Fitting a nanobody to the helices and loops of a VapC toxin

A surface that mixes exposed leucines with polar and charged groups poses a double problem: a binder has to cover the hydrocarbon without stranding groups that would otherwise bond to water. The target here, a type II toxin-antitoxin system VapC family toxin from an unclassified Rhizobium, presented such a surface across its helices and adjoining loops. All structures and binding outcomes below were computed, and none came from an experiment.

Target sequence: MIVDSCILIDVSRGNQAALNFLLHQNERPAISMLTVVEVMRGVRKTSEETLFRALFEKMACVPVDLDISLRAGEYLRRYGPSHGVDLVDAVIASTAISMQKPLATLNLKHFPMFPDLARPY

Starting nanobody: QVQLQESGGGLVQAGGSLRLSCAASGSIASFFAMGWYRQAPGKQRELVAVIIDKAQMSADSVKGRFTISRDNAKNTVYLQMDSLRPEDTAVYYCNAVELGEGWESYWGQGTQVTVSS

Modelled complex:
């Protein structure tokens, strides 16, 4: 499972559905390194930083390689203006393809390349 | 294999207090997350409170009334339940999550809490 930043942000706010989802996966959840950057940019409190550092130490943090980058560029070209797909969305989507793992996100409209995507909670 | 055992449940009048304990057969310092869940008759199991590292979080329905804590020396996690209400009546389950080969989750057998009006 590749996890989008919106889920981690919900966890940091004590959202019960997000906590249930993240803590009870059958396998170690994964995130893009760009998700780490995105989440850490938004940190406002030491308690949030402590939580996110603990989560990142236990999750599979996936680096952005050439294959992921090339596919993300194609997604941005195809879906950028029409669907509001930004760089991080495209990299996350490409990472899910490369890892052959499903994507978990609340922002379904940002992932038009996955037409059957459903909210995890 | 880790085993979790809950205790401290029982019958209590509304407005009262209980302290639930969850004893682990191994060191709780190795667990990434530990928490309390509850399931009322005919309801889905819901998260009540969780500790992830030093961060404590609780459900909105119990915020300000329930406090989760851990004692690593005693290998025990506690749920202090104050200002109890009849809607808090449920079976309370202890949960622990650790990173093994994957994401490993352990559950206790549950302890009944009944709050009478």
């Amino acid at each position: 499972m590749i996890v989008d930043s919106c889920i981690l942000i919900d966890v940091s706010r004590g959202n019960q559905a997000a906590l249930n989802f993240l803590l009870h996966q059958n396998e170690r959840p994964a995130i893009s390194m760009l998700t780490v950057v995105e989440v850490m940019r938004g940190v406002r409190k030491t308690s949030e930083e402590t939580l996110f550092r603990a989560l990142f130490e236990k999750m599979a943090c996936v680096p952005v390689d050439l294959d992921i980058s090339l596919r993300a560029g194609e997604y941005l070209r195809r879906y950028g203006p029409s669907h509001g797909v930004d760089l991080v969305d495209a990299v996350i989507a490409s990472t899910a393809i490369s890892m052959q793992k499903p994507l978990a996100t609340l922002n379904l409209k940002h992932f038009p390349m996955f037409p059957d995507l459903a909210r995890p909670y | 294999q880790v085993q979790l055992q809950e205790s401290g449940g029982g019958l209590v009048q509304a407005g009262g207090s209980l302290r639930l304990s969850c004893a682990a057969s191994g060191s709780i310092a190795s667990f990434f997350a530990m928490g309390w869940y509850r399931q009322a008759p005919g309801k889905q199991r819901e998260l009540v409170a969780v500790i992830i590292d030093k961060a404590q979080m609780s459900a909105d329905s119990v915020k300000g009334r329930f406090t989760i804590s851990r004692d690593n020396a005693k290998n025990t996690v506690y749920l202090q339940m104050d200002s109890l209400r009849p809607e808090d009546t449920a079976v309370y389950y202890c949960n622990a999550v650790e990173l093994g080969e994957g994401w490993e989750s352990y559950w206790g057998q549950g302890t009944q809490v009944t709050v009478s009006s």

Numbering runs sequentially along each chain, without an antibody scheme. Mutations were always in the nanobody, and each mutant was built on the best design so far, the baseline. At the start, CDR1 and CDR2 lay against the target's helical leucines L19, L23, L51 and L55, while CDR3 reached the loop from E27 to P29. The framework took part too, with Y37 hydrogen bonding to the target's N20 and H24.

The first mutant combined A33L in CDR1, where alanine rested on the target's L23, with M57G in CDR2, where methionine lay against G14 and L19. The pair was predicted to impair binding severely. No reliable complex emerged, so there were no new contacts to read. Leucine may have crowded a tight spot, or glycine may have left a gap and loosened CDR2.

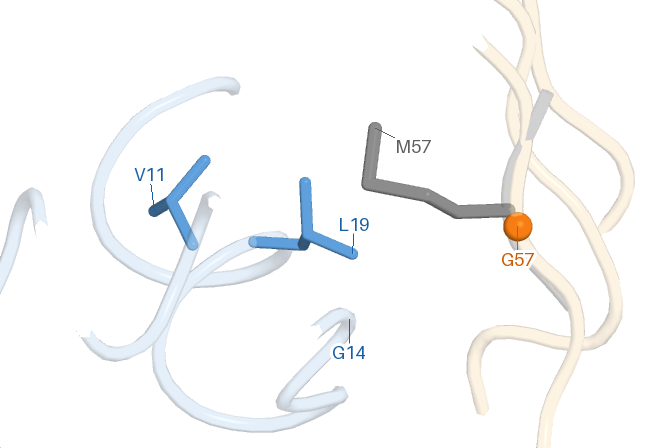
M57G, with the mutant laid onto the earlier pose near V11, G14 and L19; the old side chain is gray, the new one orange and the target blue. Only one of the repeated predictions is pictured each time, with dashes for its possible hydrogen bonds; the text counts only contacts that most of the models share.

F32W and W103Q changed two aromatics. F32 in CDR1 contacted the target's L23, L55 and K58, while W103 in CDR3 covered E27, R28, P29 and K58 and hydrogen bonded to the L23 backbone. Predicted binding hardly moved, and the baseline stayed. W32 extended to the target's L22 and P29, and Q103 bonded to the backbone of L22 and L23. The new tryptophan may have made up for the lost one.

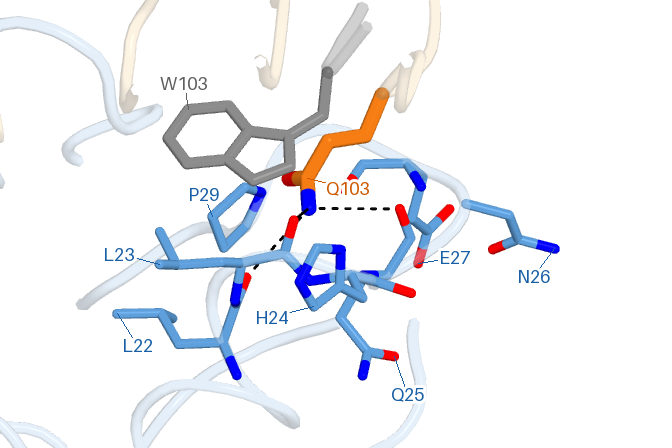
W103Q beside the target's L22, L23, Q25, E27 and P29.

W103E replaced the same loop-covering tryptophan, together with S105T at a CDR3 serine that grazed the target's H24. This mutant was predicted to impair binding. T105 settled against H24, but E103 contacted only N26, and the nanobody's D53 came near the target's E57. Trading a broad ring for an acid, close to the acidic E27, was a plausible cost.

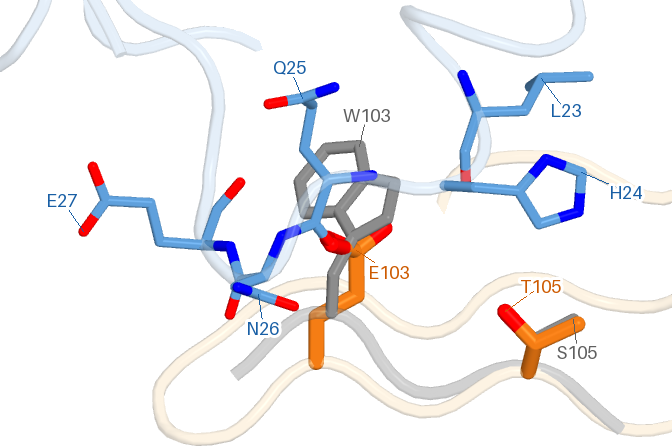
W103E and S105T near the target's H24, N26 and E27, with the old binder laid onto the new pose.

A33V enlarged the alanine on the target's L23, and G102E added a side chain at a CDR3 glycine with no steady contact. Together they were predicted to improve binding, and both entered the baseline. V33 remained on L23, and E102 hydrogen bonded to the R28 backbone. The nanobody's W103 exchanged its backbone partner from L23 to K58 and gained L22 and M59. A snugger fit at L23 or a better seated CDR3 could explain the gain.

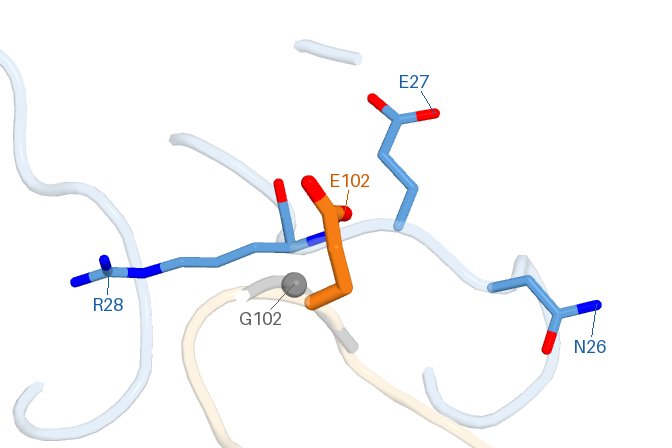
G102E beside the target's N26, E27 and R28.

N95L and S105N altered CDR3 near the target's H24, which N95 brushed and S105 now hydrogen bonded. The prediction was for greatly impaired binding. L95 found no steady partner, N105 turned to the L23 backbone, and the framework's Y37 lost both its bond to H24 and its packing there. Disrupting the polar arrangement around this histidine was the likely problem.

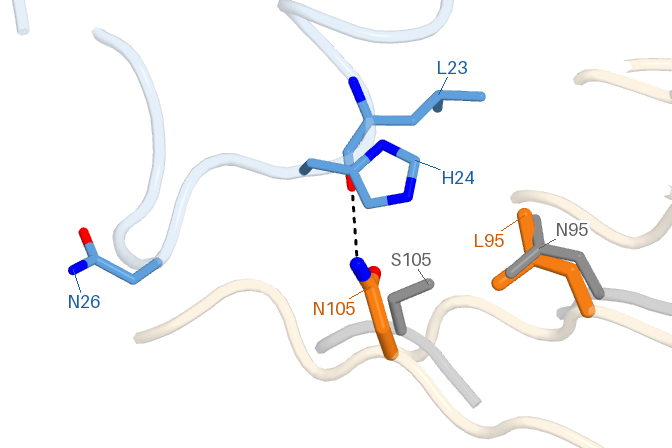
S105N and N95L near the target's L23, H24 and N26.

Next came A29S in CDR1 with Q56I and M57I in CDR2. Neither A29 nor Q56 had a steady contact, and M57 only skimmed the target's V11, S12, G14 and L19. The trio was predicted to improve binding and was carried forward. S29 and I56 still had no steady partner, but I57 nestled against V11, L19 and L51. A branched, less flexible side chain in this hydrophobic patch seemed the best explanation, although it was not tested alone.

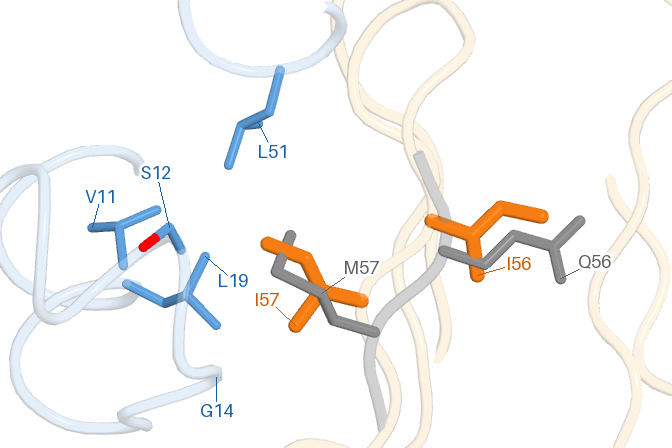
M57I and Q56I with the target's V11, S12, G14, L19 and L51.

F32D replaced the ring now lying on the target's A54, L55 and K58, while N95T changed the asparagine at the edge of H24. These mutations were predicted to impair binding. D32 formed a salt bridge with K58 and T95 contacted H24, but Y37 lost its packing on H24, and CDR3 lost bonds to the E27 and R28 backbone. An exposed ion pair probably could not repay the lost hydrophobic cover.

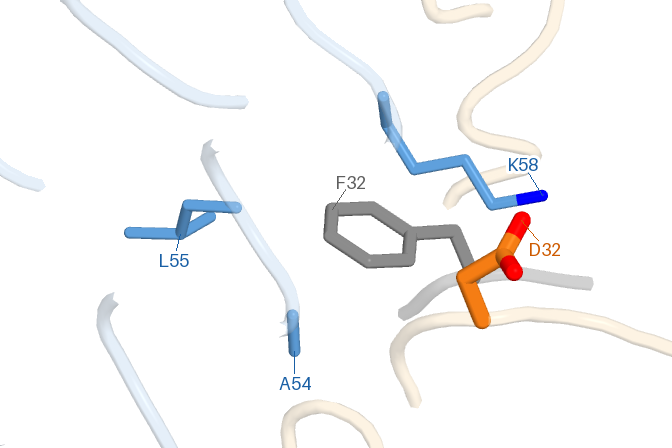
F32D facing the target's A54, L55 and K58.

In CDR3, L99A shortened a leucine touching the target's K58, and E104I replaced a glutamate that scarcely reached N26. The mutant was predicted to improve binding and became the baseline. A99 still met K58, and I104 lay against N26. Removing an acid near the target's E27 may have helped, as may the closer packing, but the two mutations could not be separated.

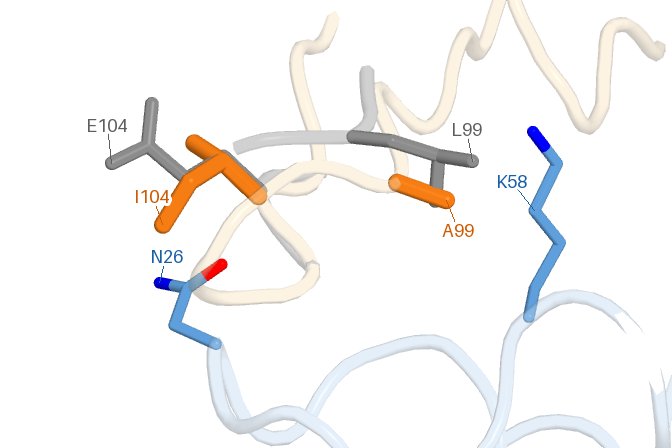
L99A and E104I with the target's N26 and K58.

F32W enlarged the ring on the target's A54, L55 and K58, this time with V97Y at a CDR3 valine in faint contact with L23 and H24. Binding was predicted to be badly impaired. W32 contacted L23, L55 and K58, and Y97 lay on L23 and hydrogen bonded to H24. However, the nanobody's Y37 left H24 for N20, and I57 lost L19. The new tyrosine appeared to compete with the existing one for the histidine.

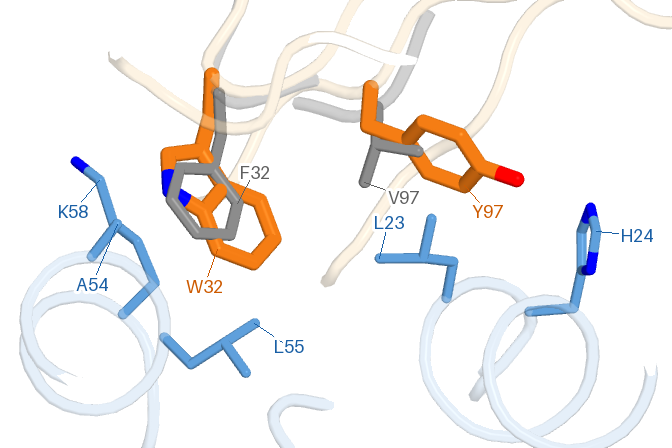
F32W and V97Y among the target's L23, H24, A54, L55 and K58.

V33R, K54E and E102Q changed the valine on the target's L23, a CDR2 lysine grazing T50, and the glutamate bonded to the R28 backbone. A large impairment of binding was predicted, and the pose shifted. R33 bonded to the L23 backbone, E54 still only grazed T50, and Q102 lost the R28 bond. The nanobody's F32 came off A54 and L55, and Y37 lost its H24 bond. A long, charged arginine in the hydrophobic centre was the most likely disturbance.

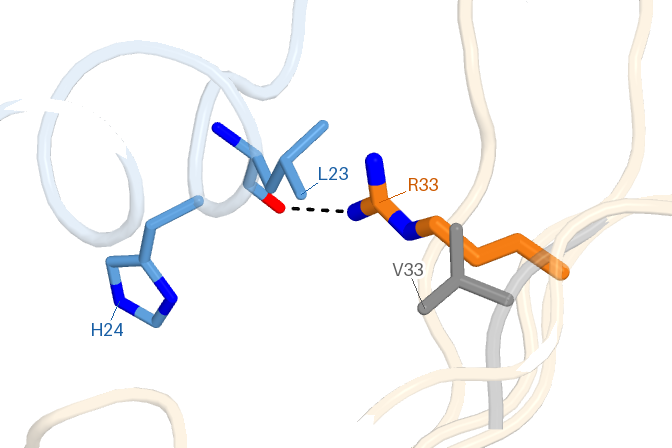
V33R beside the target's L23 and H24.

F32Y added a hydroxyl to the ring on the target's A54, L55 and K58, and V33L lengthened its neighbour on L23. This pair was predicted to impair binding heavily. Y32 bonded to the A54 backbone but left L55. L33 stayed on L23, while CDR3 lost its bonds to the E27 and R28 backbone. Both mutants carrying L33 had fared badly, suggesting limited room there, though each carried another mutation.

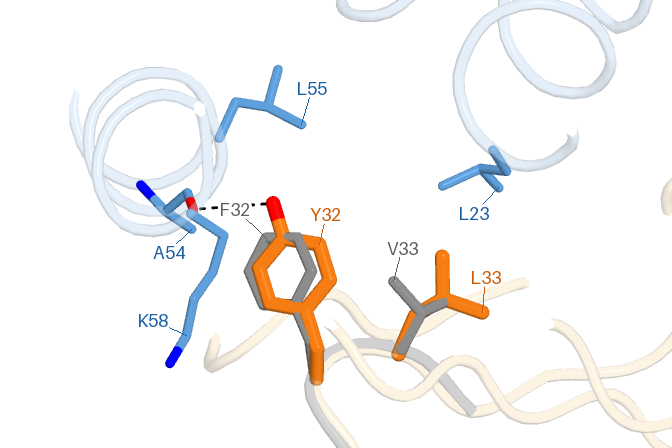
F32Y and V33L against the target's L23, A54, L55 and K58.

A55V enlarged a CDR2 alanine on the target's L51, alongside G100S at a CDR3 glycine just touching R28. Predicted binding was essentially unchanged, and neither was kept. V55 added T50, and S100 bonded to R28 through its backbone, but the nanobody's I57 lost V11 and L51 and I104 lost N26. Gains and losses seemed to cancel.

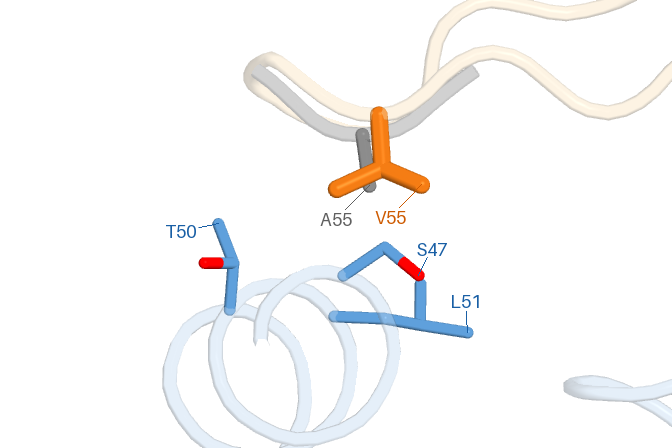
A55V near the target's S47, T50 and L51.

F32Q removed the ring from the target's A54, L55 and K58, while I52W replaced a CDR2 isoleucine on L51. The combination was predicted to impair binding sharply. Q32 retained only K58, and W52 lay on L23, A54 and L55 instead of L51. An aromatic supplied from CDR2 apparently could not stand in for the original pair.

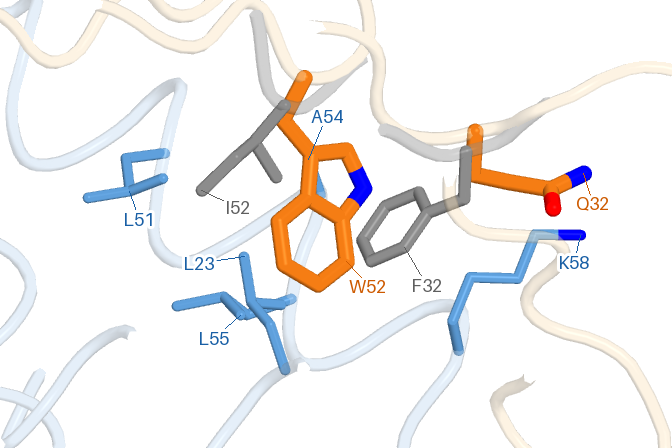
I52W and F32Q with the target's L23, L51, A54, L55 and K58.

I28T changed a CDR1 residue with no steady contact, while E102V and I104R replaced the residues bonded to the target's R28 backbone and resting on N26. The predicted effect on binding was negligible, so the baseline held. T28 found no partner, V102 lay against E27, and R104 only brushed N26. Neither the glutamate's bond nor the isoleucine's packing therefore looked indispensable.

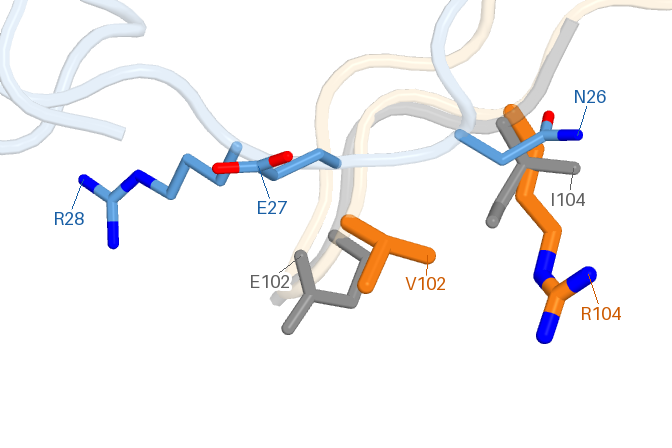
E102V and I104R beside the target's N26, E27 and R28.

F32W was then paired with V33I, again changing the ring on the target's A54, L55 and K58 and the valine on L23. This was predicted to impair binding. I33 kept L23, but W32 lost A54, and the nanobody's D53 left A54 and approached the like-charged E57. Extra bulk at adjacent positions may have nudged the nanobody along the helix.

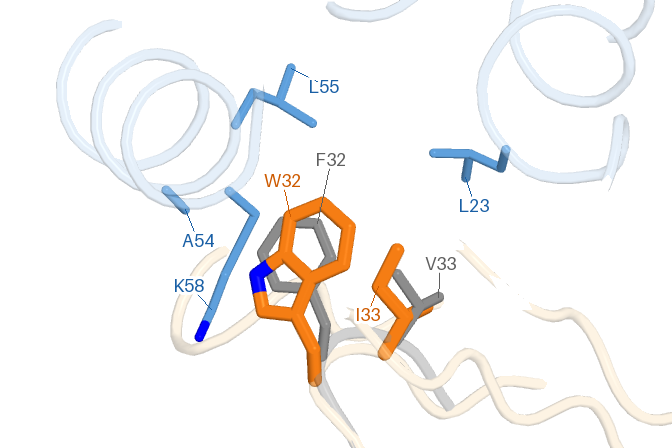
F32W and V33I against the target's L23, A54, L55 and K58.

F31I in CDR1 and E98Q in CDR3 changed residues with no steady target contact. Binding was predicted to stay about the same, and the baseline was retained. Neither new side chain found a partner. The nanobody's F32 lost A54 and L55 while CDR3 gained contacts with L22 and E27, perhaps an even exchange.

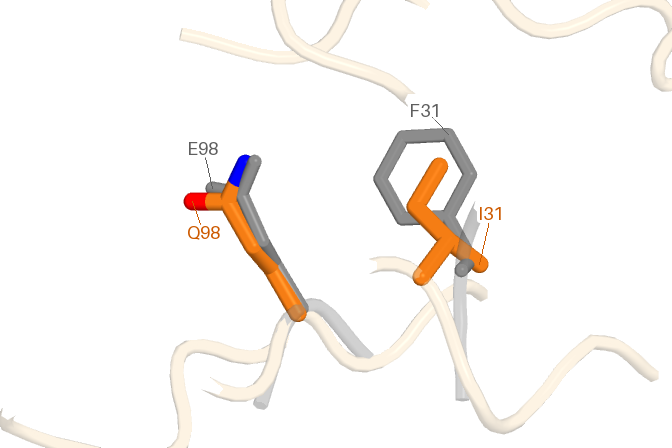
F31I and E98Q, with no target residue close enough to be drawn.

The best design overall carried A29S, A33V, Q56I, M57I, L99A, G102E and E104I. It was predicted to bind far better than the starting nanobody, with a confidently modelled interface.

Final nanobody: QVQLQESGGGLVQAGGSLRLSCAASGSISSFFVMGWYRQAPGKQRELVAVIIDKAIISADSVKGRFTISRDNAKNTVYLQMDSLRPEDTAVYYCNAVEAGEEWISYWGQGTQVTVSS

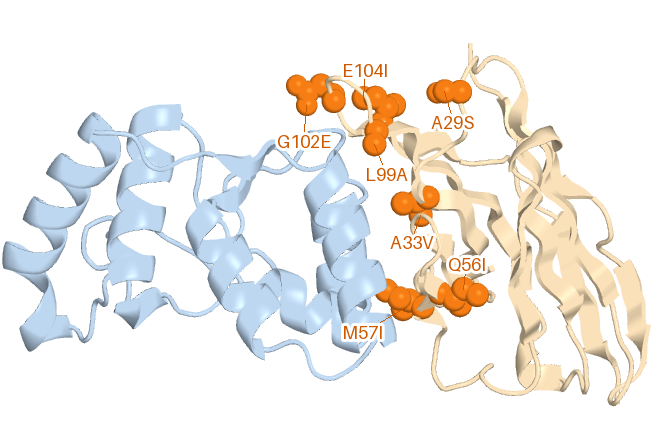
The final complex, with the target pale blue, the nanobody pale orange and the side chains that differ from the start as orange spheres.

Because mutations always came in groups, the preferences at individual positions remained inferences. The predictions favored compact hydrophobic side chains on the target's helices: valine at nanobody position 33 on L23, isoleucine at 52 on L51, and isoleucine at 57 among V11, L19 and L51. Phenylalanine at 32 suited A54, L55 and K58, and no mutant replacing it came out ahead. The target's H24 was best served by the nanobody's Y37 and S105 as hydrogen bonding partners, with W107 packed alongside. Tryptophan at 103 covered the target's E27 to P29 loop and reached K58 and M59, although glutamine was tolerated there alongside F32W. Alanine sufficed at 99, and positions 102 and 104 accepted varied chemistry.

The predictions disfavored anything larger than valine at 33, aspartate or glutamine at 32, an acid at 103, and bulky additions at 52 or 97. New hydrogen bonds and salt bridges did not rescue mutants that gave up the existing hydrophobic packing or the hold on the target's H24.